Mutations of an antibody Fv against a nucleotidyltransferase domain-containing protein

The target is a nucleotidyltransferase domain-containing protein from Bacillota.

Target sequence: MKFGISGDTLSIIISTLREFAEIKKASVFGSRALGNYKNGSDIDLVVFGPEVTTEIINLLSIKLNEELSLPYYFDVIHYETLDSKELKEHVDTFAKGFYP

Starting Fv, numbered sequentially along each chain: VH: EVQLVQSGAEVKKPGESLKISCKGSGYASPLSRMGWVRQMPGKGLEWMGYITMLDFNKRYSEKFKVQVTISADKSISTAYLQWSSLKASDTAMYYCARTDFDIYTGEKSYVWGQGTLVTVSS VL: DIVMTQTPLSLSVTPGQPASISCRSSQSLSHGDGIPQLHWYLQKPGQSPQLLIYEVSNRESGVPDRFSGSGSGTDFTLKISRVEAEDVGVYYCMQGFGGPDTFGQGTKVEIK

Structure prediction before any mutation:
Amino acid sequence: MKFGISGDTLSIIISTLREFAEIKKASVFGSRALGNYKNGSDIDLVVFGPEVTTEIINLLSIKLNEELSLPYYFDVIHYETLDSKELKEHVDTFAKGFYP
Amino acid sequence: EVQLVQSGAEVKKPGESLKISCKGSGYASPLSRMGWVRQMPGKGLEWMGYITMLDFNKRYSEKFKVQVTISADKSISTAYLQWSSLKASDTAMYYCARTDFDIYTGEKSYVWGQGTLVTVSS
Amino acid sequence: DIVMTQTPLSLSVTPGQPASISCRSSQSLSHGDGIPQLHWYLQKPGQSPQLLIYEVSNRESGVPDRFSGSGSGTDFTLKISRVEAEDVGVYYCMQGFGGPDTFGQGTKVEIK
């Protein structure tokens, strides 16, 4: 169990990320990266890649939140286009890589 | 203190367009979501969809995805619900609701607007 | 979409007596290590819905301890240990597990 996420669930997330060649890396951020999550906490993902588009983020988010029937809500953000200073600082400081 | 303030009541005719608004004040987390809920007269609550304020990613309930458009303007912290052509069956109370997330603790908070009454009649 | 079914749809209660409202989901909300995203709202007459209970059993700030929630899987319950006049309104369960959120039909609670 990593980030409070079962190995089976994490493997499904990784397999889903591989479907998108534009995604070069991914990290967990938020409470699951800090280790103080609650069982019902969202899974906060940041993806990296200069060619990742809004359409790719939308499609990834639909797969994770709707198609795969995983028992989590996923927040998916793209690092290179992130314009929230608070969120960028948090990701830079605390995010933990898990993909590739 | 977080507040959601919705635009005022509307009286419209079938076939007219309409855009109603929901403005947030106070701190909103970077991952906040603005949702819309319909309540037809004398009926229960129906979740319509939401928009994520950071990247405008949106989800619709299947029932509503061709009937309405959800949008947002981040610069004024406002979400919108829009019809291109109203029907009498669109007469309802419409609530916005915001879910805020604390990225450090994983705690969620939920805030509702006061409602916007939309009346569509000939 | 997950269908949420509430029973009863209407409840008339003598002041000071307990009340119990059931909510059943069309599929299990209990998965993995996640807490079911099952919430209870009260809509008092003429007001916006107010969150009472989040994540099955947690009372929202300011909610009296006479309200309690329980359940797992497909079956969830809201209990009011002693109904008061200010508890009148329509109670809704809501699920937020994946896809679009959905509400139960509502349970109208009245004082007789």
């Amino acid at each position: 169990m990593k980030f409070g996420i079962s190995g089976d669930t994490l493997s499904i997330i990784i397999s889903t990320l591989r479907e998108f060649a534009e995604i070069k890396k991914a990290s967990v951020f938020g409470s699951r990266a800090l280790g103080n999550y609650k069982n019902g906490s969202d899974i906060d993902l940041v993806v990296f890649g200069p060619e990742v588009t809004t359409e790719i983020i939308n499609l990834l988010s639909i797969k994770l939140n709707e198609e795969l029937s995983l028992p989590y809500y996923f927040d998916v953000i793209h690092y290179e286009t992130l314009d929230s200073k608070e969120l960028k600082e948090h990701v830079d400081t605390f995010a933990k890589g898990f993909y590739p | 203190e977080v507040q959601l303030v919705q635009s005022g009541a509307e009286v419209k005719k079938p076939g007219e367009s309409l855009k109603i608004s929901c403005k947030g004040s106070g701190y909103a987390s970077p991952l906040s979501r603005m949702g819309w809920v319909r309540q037809m007269p004398g009926k229960g609550l129906e979740w319509m969809g939401y928009i994520t304020m950071l990247d405008f990613n949106k989800r619709y309930s299947e029932k509503f995805k061709v009937q309405v458009t959800i949008s947002a303007d981040k610069s004024i912290s406002t979400a919108y619900l829009q019809w291109s052509s109203l029907k009498a069956s669109d007469t309802a109370m419409y609530y916005c609701a915001r879910t805020d997330f604390d990225i450090y603790t994983g705690e969620k908070s939920y805030v509702w607007g006061q409602g916007t009454l939309v009346t569509v009649s000939s | 979409d997950i269908v949420m079914t509430q029973t009863p749809l209407s409840l008339s209660v003598t002041p000071g007596q307990p009340a119990s409202i059931s909510c059943r989901s069309s599929q299990s909300l209990s998965h993995g290590d996640g807490i079911p995203q099952l919430h209870w709202y009260l809509q008092k007459p003429g007001q916006s819905p107010q969150l009472l209970i989040y994540e099955v059993s947690n009372r929202e700030s300011g909610v009296p301890d006479r309200f309690s929630g329980s359940g797992s899987g497909t079956d969830f319950t809201l209990k009011i240990s002693r109904v008061e006049a200010e508890d009148v309104g329509v109670y809704y369960c809501m699920q937020g597990f994946g896809g679009p959120d959905t509400f139960g039909q509502g349970t109208k609670v009245e004082i007789k």

All structures and binding outcomes are computational predictions, and none has been measured.

1. Light-chain Ile35Arg replaces a CDR-L1 residue lying against target Asn39 and Gly40. After this mutation, predicted affinity is level with that of the starting design, which remains the incumbent. A backbone-to-backbone hydrogen bond with target Asn39 replaces the packing, suggesting that this loop needs no hydrophobic partner.

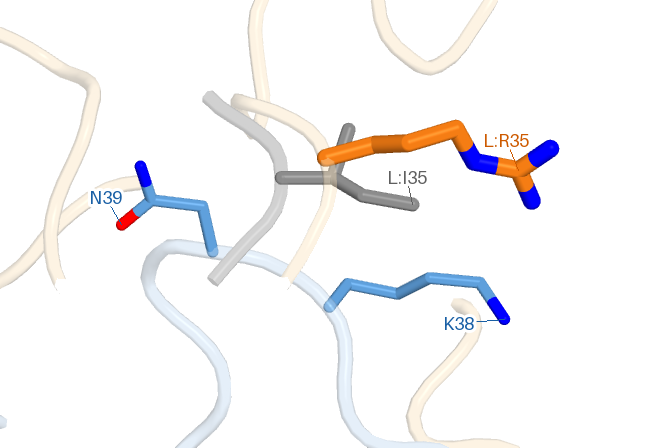
Light-chain Ile35Arg near target Lys38 and Asn39, with the old side chain gray and superposed on the new pose, the new one orange and target residues blue. Each close-up shows one of several predicted models, with close polar atoms joined by dashes; the text counts only contacts that most of the models share.

2. Heavy-chain Glu107Ala removes a CDR-H3 carboxylate that forms a salt bridge with target Lys38. In modelled binding, the mutant is on par with the incumbent. Alanine only grazes the lysine, so the ion pair probably contributes little.

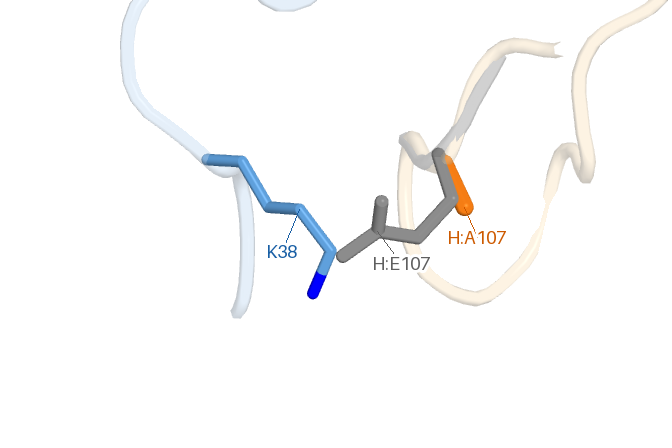
Heavy-chain Glu107Ala beside target Lys38.

3. Heavy-chain Leu31Phe+Arg59Thr alters a CDR-H1 leucine touching target Phe29 and Asp75, and a CDR-H2 arginine that touches target Ile62 and pairs with Glu66. The result is predicted to bind more loosely than the incumbent. Its pose is uncertain, and neither crowding by the ring nor loss of the salt bridge can be singled out as the cause.

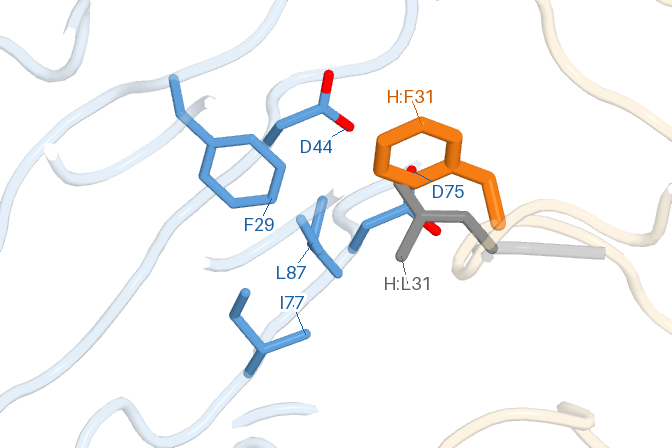
Heavy-chain Leu31Phe, superposed on the earlier pose, among target Phe29, Asp75, Ile77 and Leu87.

4. Light-chain Asp33Glu lengthens a CDR-L1 residue that contacts target Met1 and hydrogen-bonds to Tyr72. Under this mutation, the computed interface becomes neither stronger nor weaker. Glutamate retains the Met1 contact but loses the hydrogen bond, which may be dispensable or offset by new contacts from heavy-chain Arg59 and Lys108.

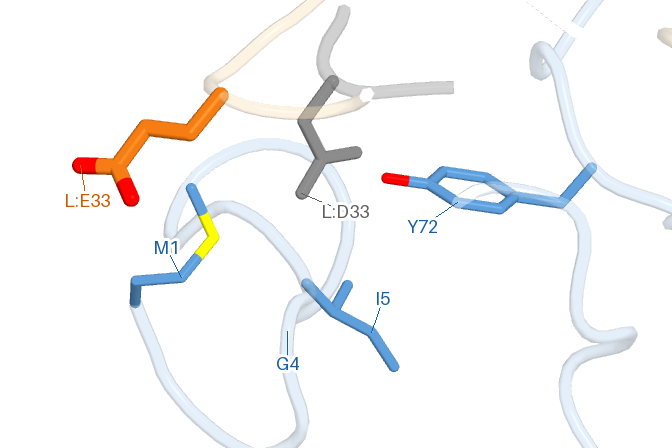
Light-chain Asp33Glu near target Met1 and Tyr72.

5. Light-chain Asp33Leu makes the same neighbour of target Met1 and Tyr72 hydrophobic. Compared with the incumbent, its predicted binding is judged worse. No reliable pose emerges, but the tolerance of glutamate suggests that a charged or polar group matters here more than exact length.

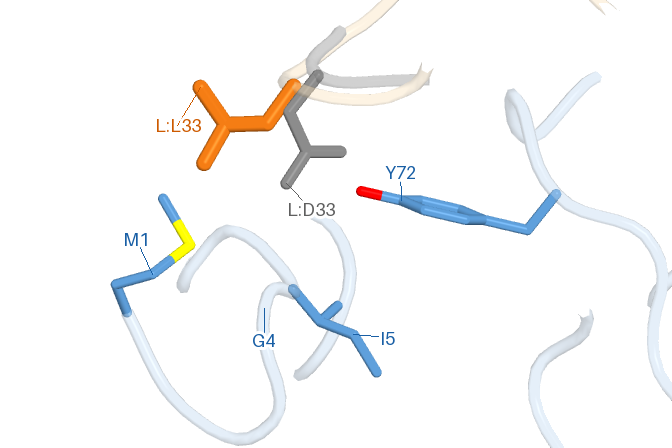
Light-chain Asp33Leu near target Met1 and Tyr72.

6. Light-chain Pro100Arg changes a CDR-L3 residue with no consistent target contact. The mutation is a predicted gain for binding, and this mutant becomes the incumbent. Arginine forms a salt bridge with target Glu66, already a partner of heavy-chain Arg59, while heavy-chain Gly106 gains a backbone hydrogen bond to target Ser41. The likely benefit is a long, positive side chain reaching a carboxylate that proline cannot engage.

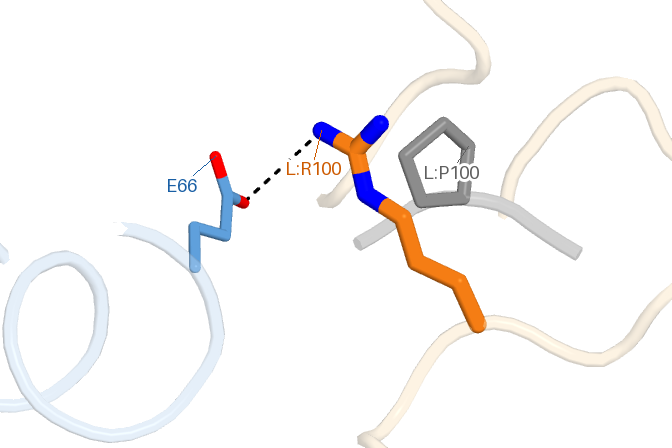
Light-chain Pro100Arg beside target Glu66.

7. Light-chain Gly34Ile adds a side chain at a CDR-L1 position that does not steadily touch the target. After the change, the Fv is expected to match the incumbent in affinity, and glycine is retained. Isoleucine rests against target Pro71 and Tyr72, but the cost of restricting a flexible backbone may cancel any benefit.

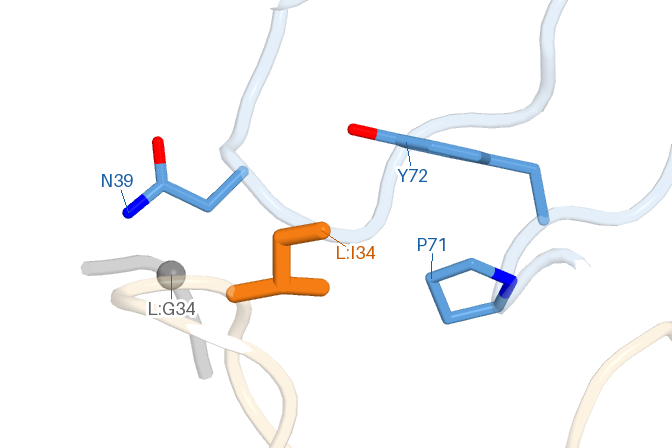
Light-chain Gly34Ile near target Pro71 and Tyr72, with the old binder superposed on the new pose.

8. Heavy-chain Asn57Gln extends a CDR-H2 amide that, in the incumbent, only brushes target Asn58 and Ser61. In predicted binding, this makes the Fv far superior, and the mutation is carried forward. Glutamine hydrogen-bonds to both target Ser61 and the backbone of Val76, and heavy-chain Leu54 regains contact with target Ile77. One extra methylene apparently lets the same polar group bridge a helix and a strand.

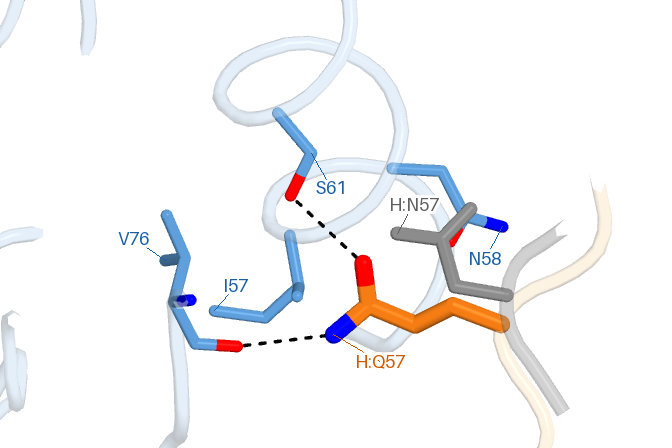
Heavy-chain Asn57Gln among target Ile57, Asn58, Ser61 and Val76.

9. Heavy-chain Arg33Met+Glu107Trp replaces two charged residues. In the incumbent, the CDR-H1 arginine forms salt bridges with target Asp42 and Asp75 and lies against Tyr73, while the glutamate touches target Lys38. The resulting Fv is modelled as a much looser binder. It cannot be placed reliably on the target. Losing the arginine's charge is a plausible cause, although the bulky tryptophan may also be responsible.

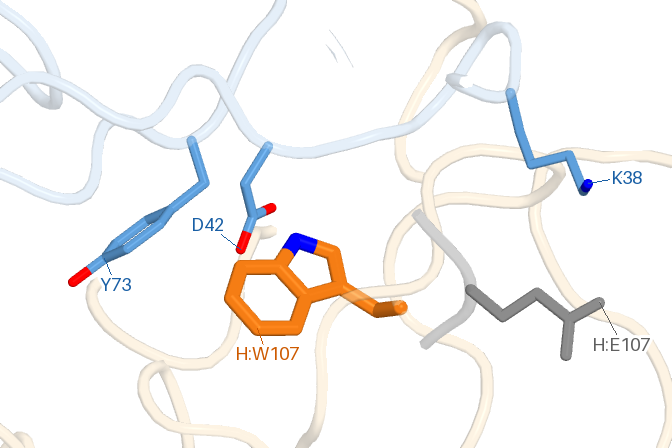
Heavy-chain Glu107Trp, superposed on the earlier pose, near target Lys38, Asp42 and Tyr73.

10. Heavy-chain Glu107Gln+Lys108Ser neutralizes the glutamate beside target Lys38 and a CDR-H3 lysine that pairs with target Asp42 and hydrogen-bonds to the Gly40 backbone. Under these mutations, the predicted interface becomes much weaker. Glutamine scarcely reaches target Lys38, serine makes no lasting contact, and light-chain Asp33 loses its hold on target Ser6. The earlier tolerance of alanine at heavy-chain position 107 points toward the lost lysine salt bridge, but Lys108Ser is not tested alone.

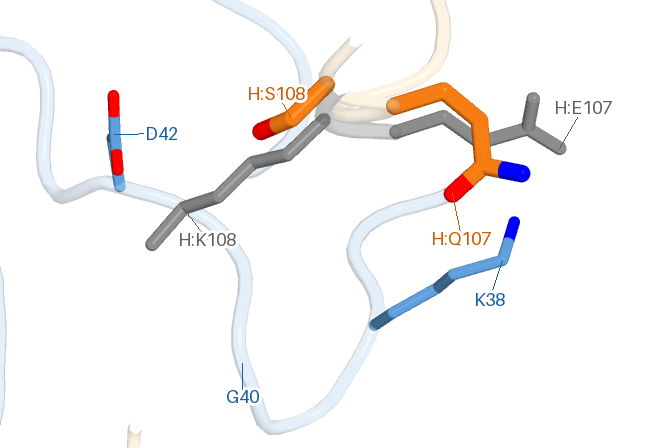
Heavy-chain Glu107Gln+Lys108Ser near target Lys38, Gly40 and Asp42.

11. Heavy-chain Glu107Lys reverses the charge of the residue touching target Lys38. Against the incumbent, its computed binding is judged worse. The new lysine finds no stable partner, and hydrogen bonds from heavy-chain Lys108 to target Gly40 and from light-chain Asp33 to target Ser6 disappear. Since alanine is tolerated here, repulsion between lysines is a likelier explanation than a need for glutamate.

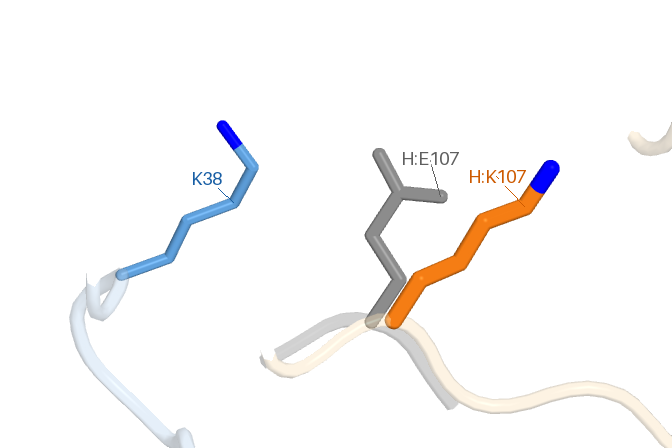
Heavy-chain Glu107Lys beside target Lys38.

12. Light-chain Gly98Lys replaces a CDR-L3 glycine that has no regular target contact. The mutation is predicted to be neutral for binding, and the incumbent stands. Lysine hydrogen-bonds to the backbones of target Asn65, Leu68 and Leu70, where carbonyls at the end of a helix suit an ammonium group. Contacts lost by heavy-chain Arg59, Gly106 and Lys108 may offset these bonds.

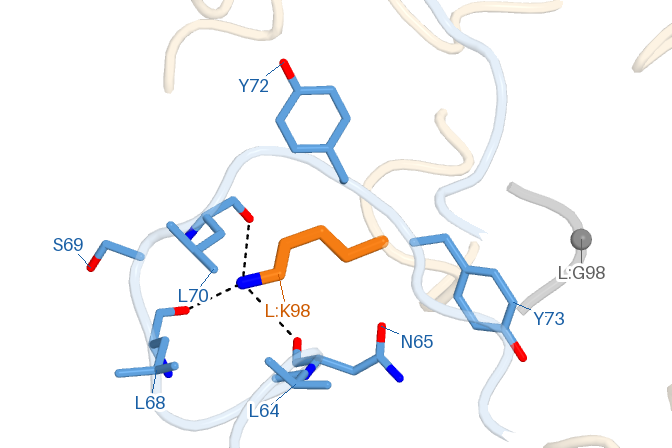
Light-chain Gly98Lys near target Asn65, Leu68 and Leu70, with the old binder superposed on the new pose.

13. Heavy-chain Gly106His enlarges a CDR-H3 residue whose backbone hydrogen-bonds to target Ser41. After this mutation, the Fv shows a large loss in predicted affinity relative to the incumbent. Histidine meets target Ser31, but the hydrogen bond is gone, and heavy-chain Pro30 and Leu54 both lose contact with target Leu87. The loop probably relies on glycine's small size or flexibility to seat itself.

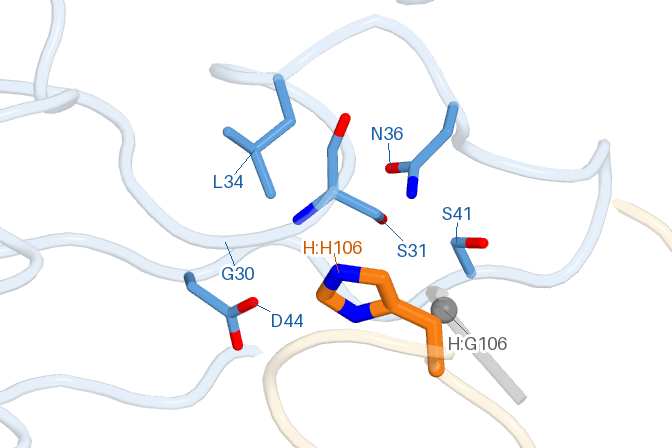
Heavy-chain Gly106His among target Ser31, Leu34, Asn36 and Ser41.

14. Heavy-chain Thr105Ser removes a methyl group from a CDR-H3 residue in marginal contact with target Ser31, Asn36 and Lys38. In modelled binding, this leaves the Fv far inferior to the incumbent. Serine skims target Leu34 and Asn36. Heavy-chain Lys108 loses its bond to target Gly40, but that also happens in the neutral mutant 12, so the contacts do not explain so large an effect. Threonine's branching may help shape the loop.

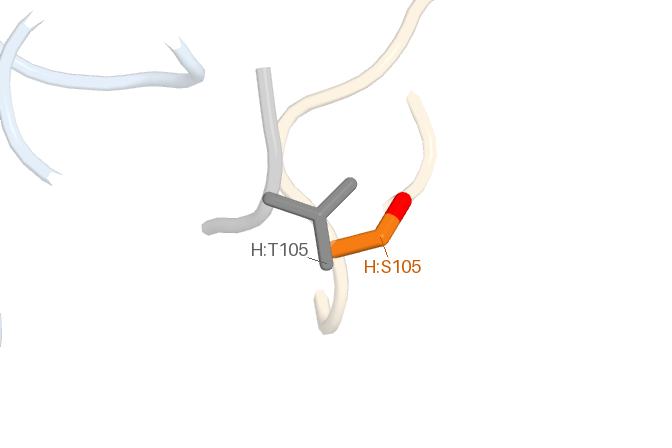
Heavy-chain Thr105Ser, with the old binder superposed on the new pose and no target residue near enough to draw.

15. Heavy-chain Phe101Lys + light-chain Gly98Lys replaces a CDR-H3 ring lying against target Ser41, Asp42 and Asp44, along with the non-contacting glycine examined in mutant 12. The resulting Fv is predicted to bind more tightly than the incumbent, and both mutations are kept. The pose shifts, and heavy-chain Lys101 forms salt bridges with target Asp42, Asp44 and Asp75, while light-chain Lys98 makes the same backbone bonds as before. A cation plausibly suits this acidic cluster better than an aromatic ring does. Because Gly98Lys alone is neutral, the gain appears to require Phe101Lys, though the two may cooperate.

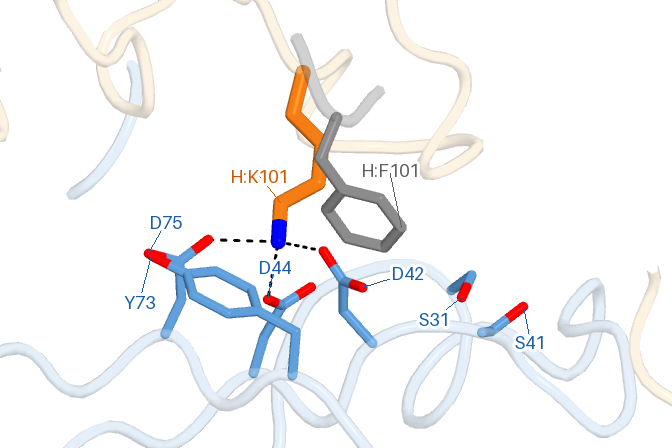
Heavy-chain Phe101Lys among target Ser41, Asp42, Asp44 and Asp75.

16. Light-chain Gly96Ala adds a methyl group at a CDR-L3 position without steady target contact. Under this mutation, the predicted strength of the interface is essentially unchanged, and the incumbent stays. Alanine likewise finds no lasting partner, which probably explains the lack of effect.

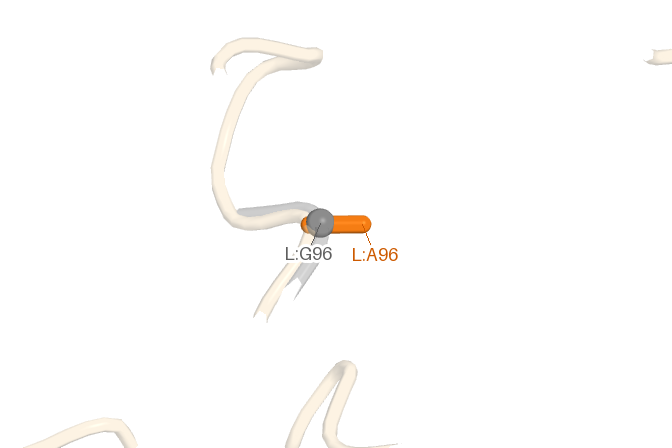
Light-chain Gly96Ala, with no target residue near enough to draw.

The best design overall is mutant 15, which carries heavy-chain Asn57Gln+Phe101Lys and light-chain Gly98Lys+Pro100Arg. It is predicted to bind far better than the starting Fv, and its interface is modelled with confidence.

Final Fv: VH: EVQLVQSGAEVKKPGESLKISCKGSGYASPLSRMGWVRQMPGKGLEWMGYITMLDFQKRYSEKFKVQVTISADKSISTAYLQWSSLKASDTAMYYCARTDKDIYTGEKSYVWGQGTLVTVSS VL: DIVMTQTPLSLSVTPGQPASISCRSSQSLSHGDGIPQLHWYLQKPGQSPQLLIYEVSNRESGVPDRFSGSGSGTDFTLKISRVEAEDVGVYYCMQGFKGRDTFGQGTKVEIK

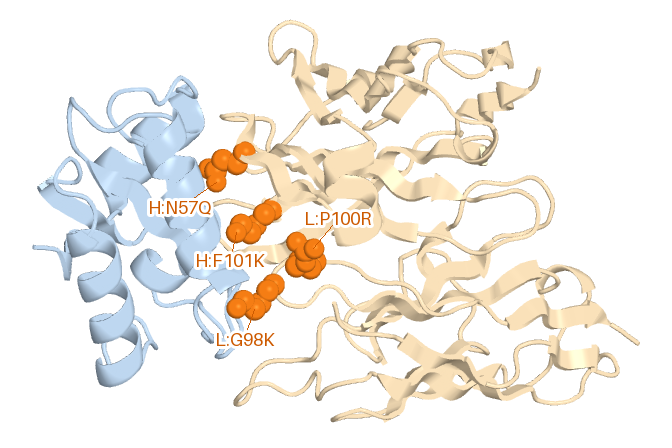
The whole final complex, with the target pale blue, the binder pale orange and side chains that differ from the start as orange spheres.

The predictions favor positive side chains facing the target's carboxylates: heavy-chain Lys101 at the Asp42, Asp44 and Asp75 cluster, heavy-chain Lys108 at Asp42, and heavy-chain Arg59 with light-chain Arg100 at Glu66. They also favor an amide long enough, at heavy-chain position 57, to span target Ser61 and Val76. Light-chain Lys98 fits the target backbone from Asn65 to Leu70 but brings no predicted gain alone.

Around these polar contacts, the model places heavy-chain Leu31, Leu54, Ile103 and Tyr104 against a largely hydrophobic target surface that includes Phe29, Ile77, Leu87, His90 and Phe94, while heavy-chain Arg33 and Tyr50 hydrogen-bond to target Tyr73. None of these is varied alone, so their importance is inferred from the structure.

Finally, the predictions favor keeping heavy-chain Thr105 and Gly106 and an acidic residue at light-chain position 33. They disfavor leucine at that position, lysine at heavy-chain position 107 opposite target Lys38, and the paired mutations that remove heavy-chain Arg33, Arg59 or Lys108.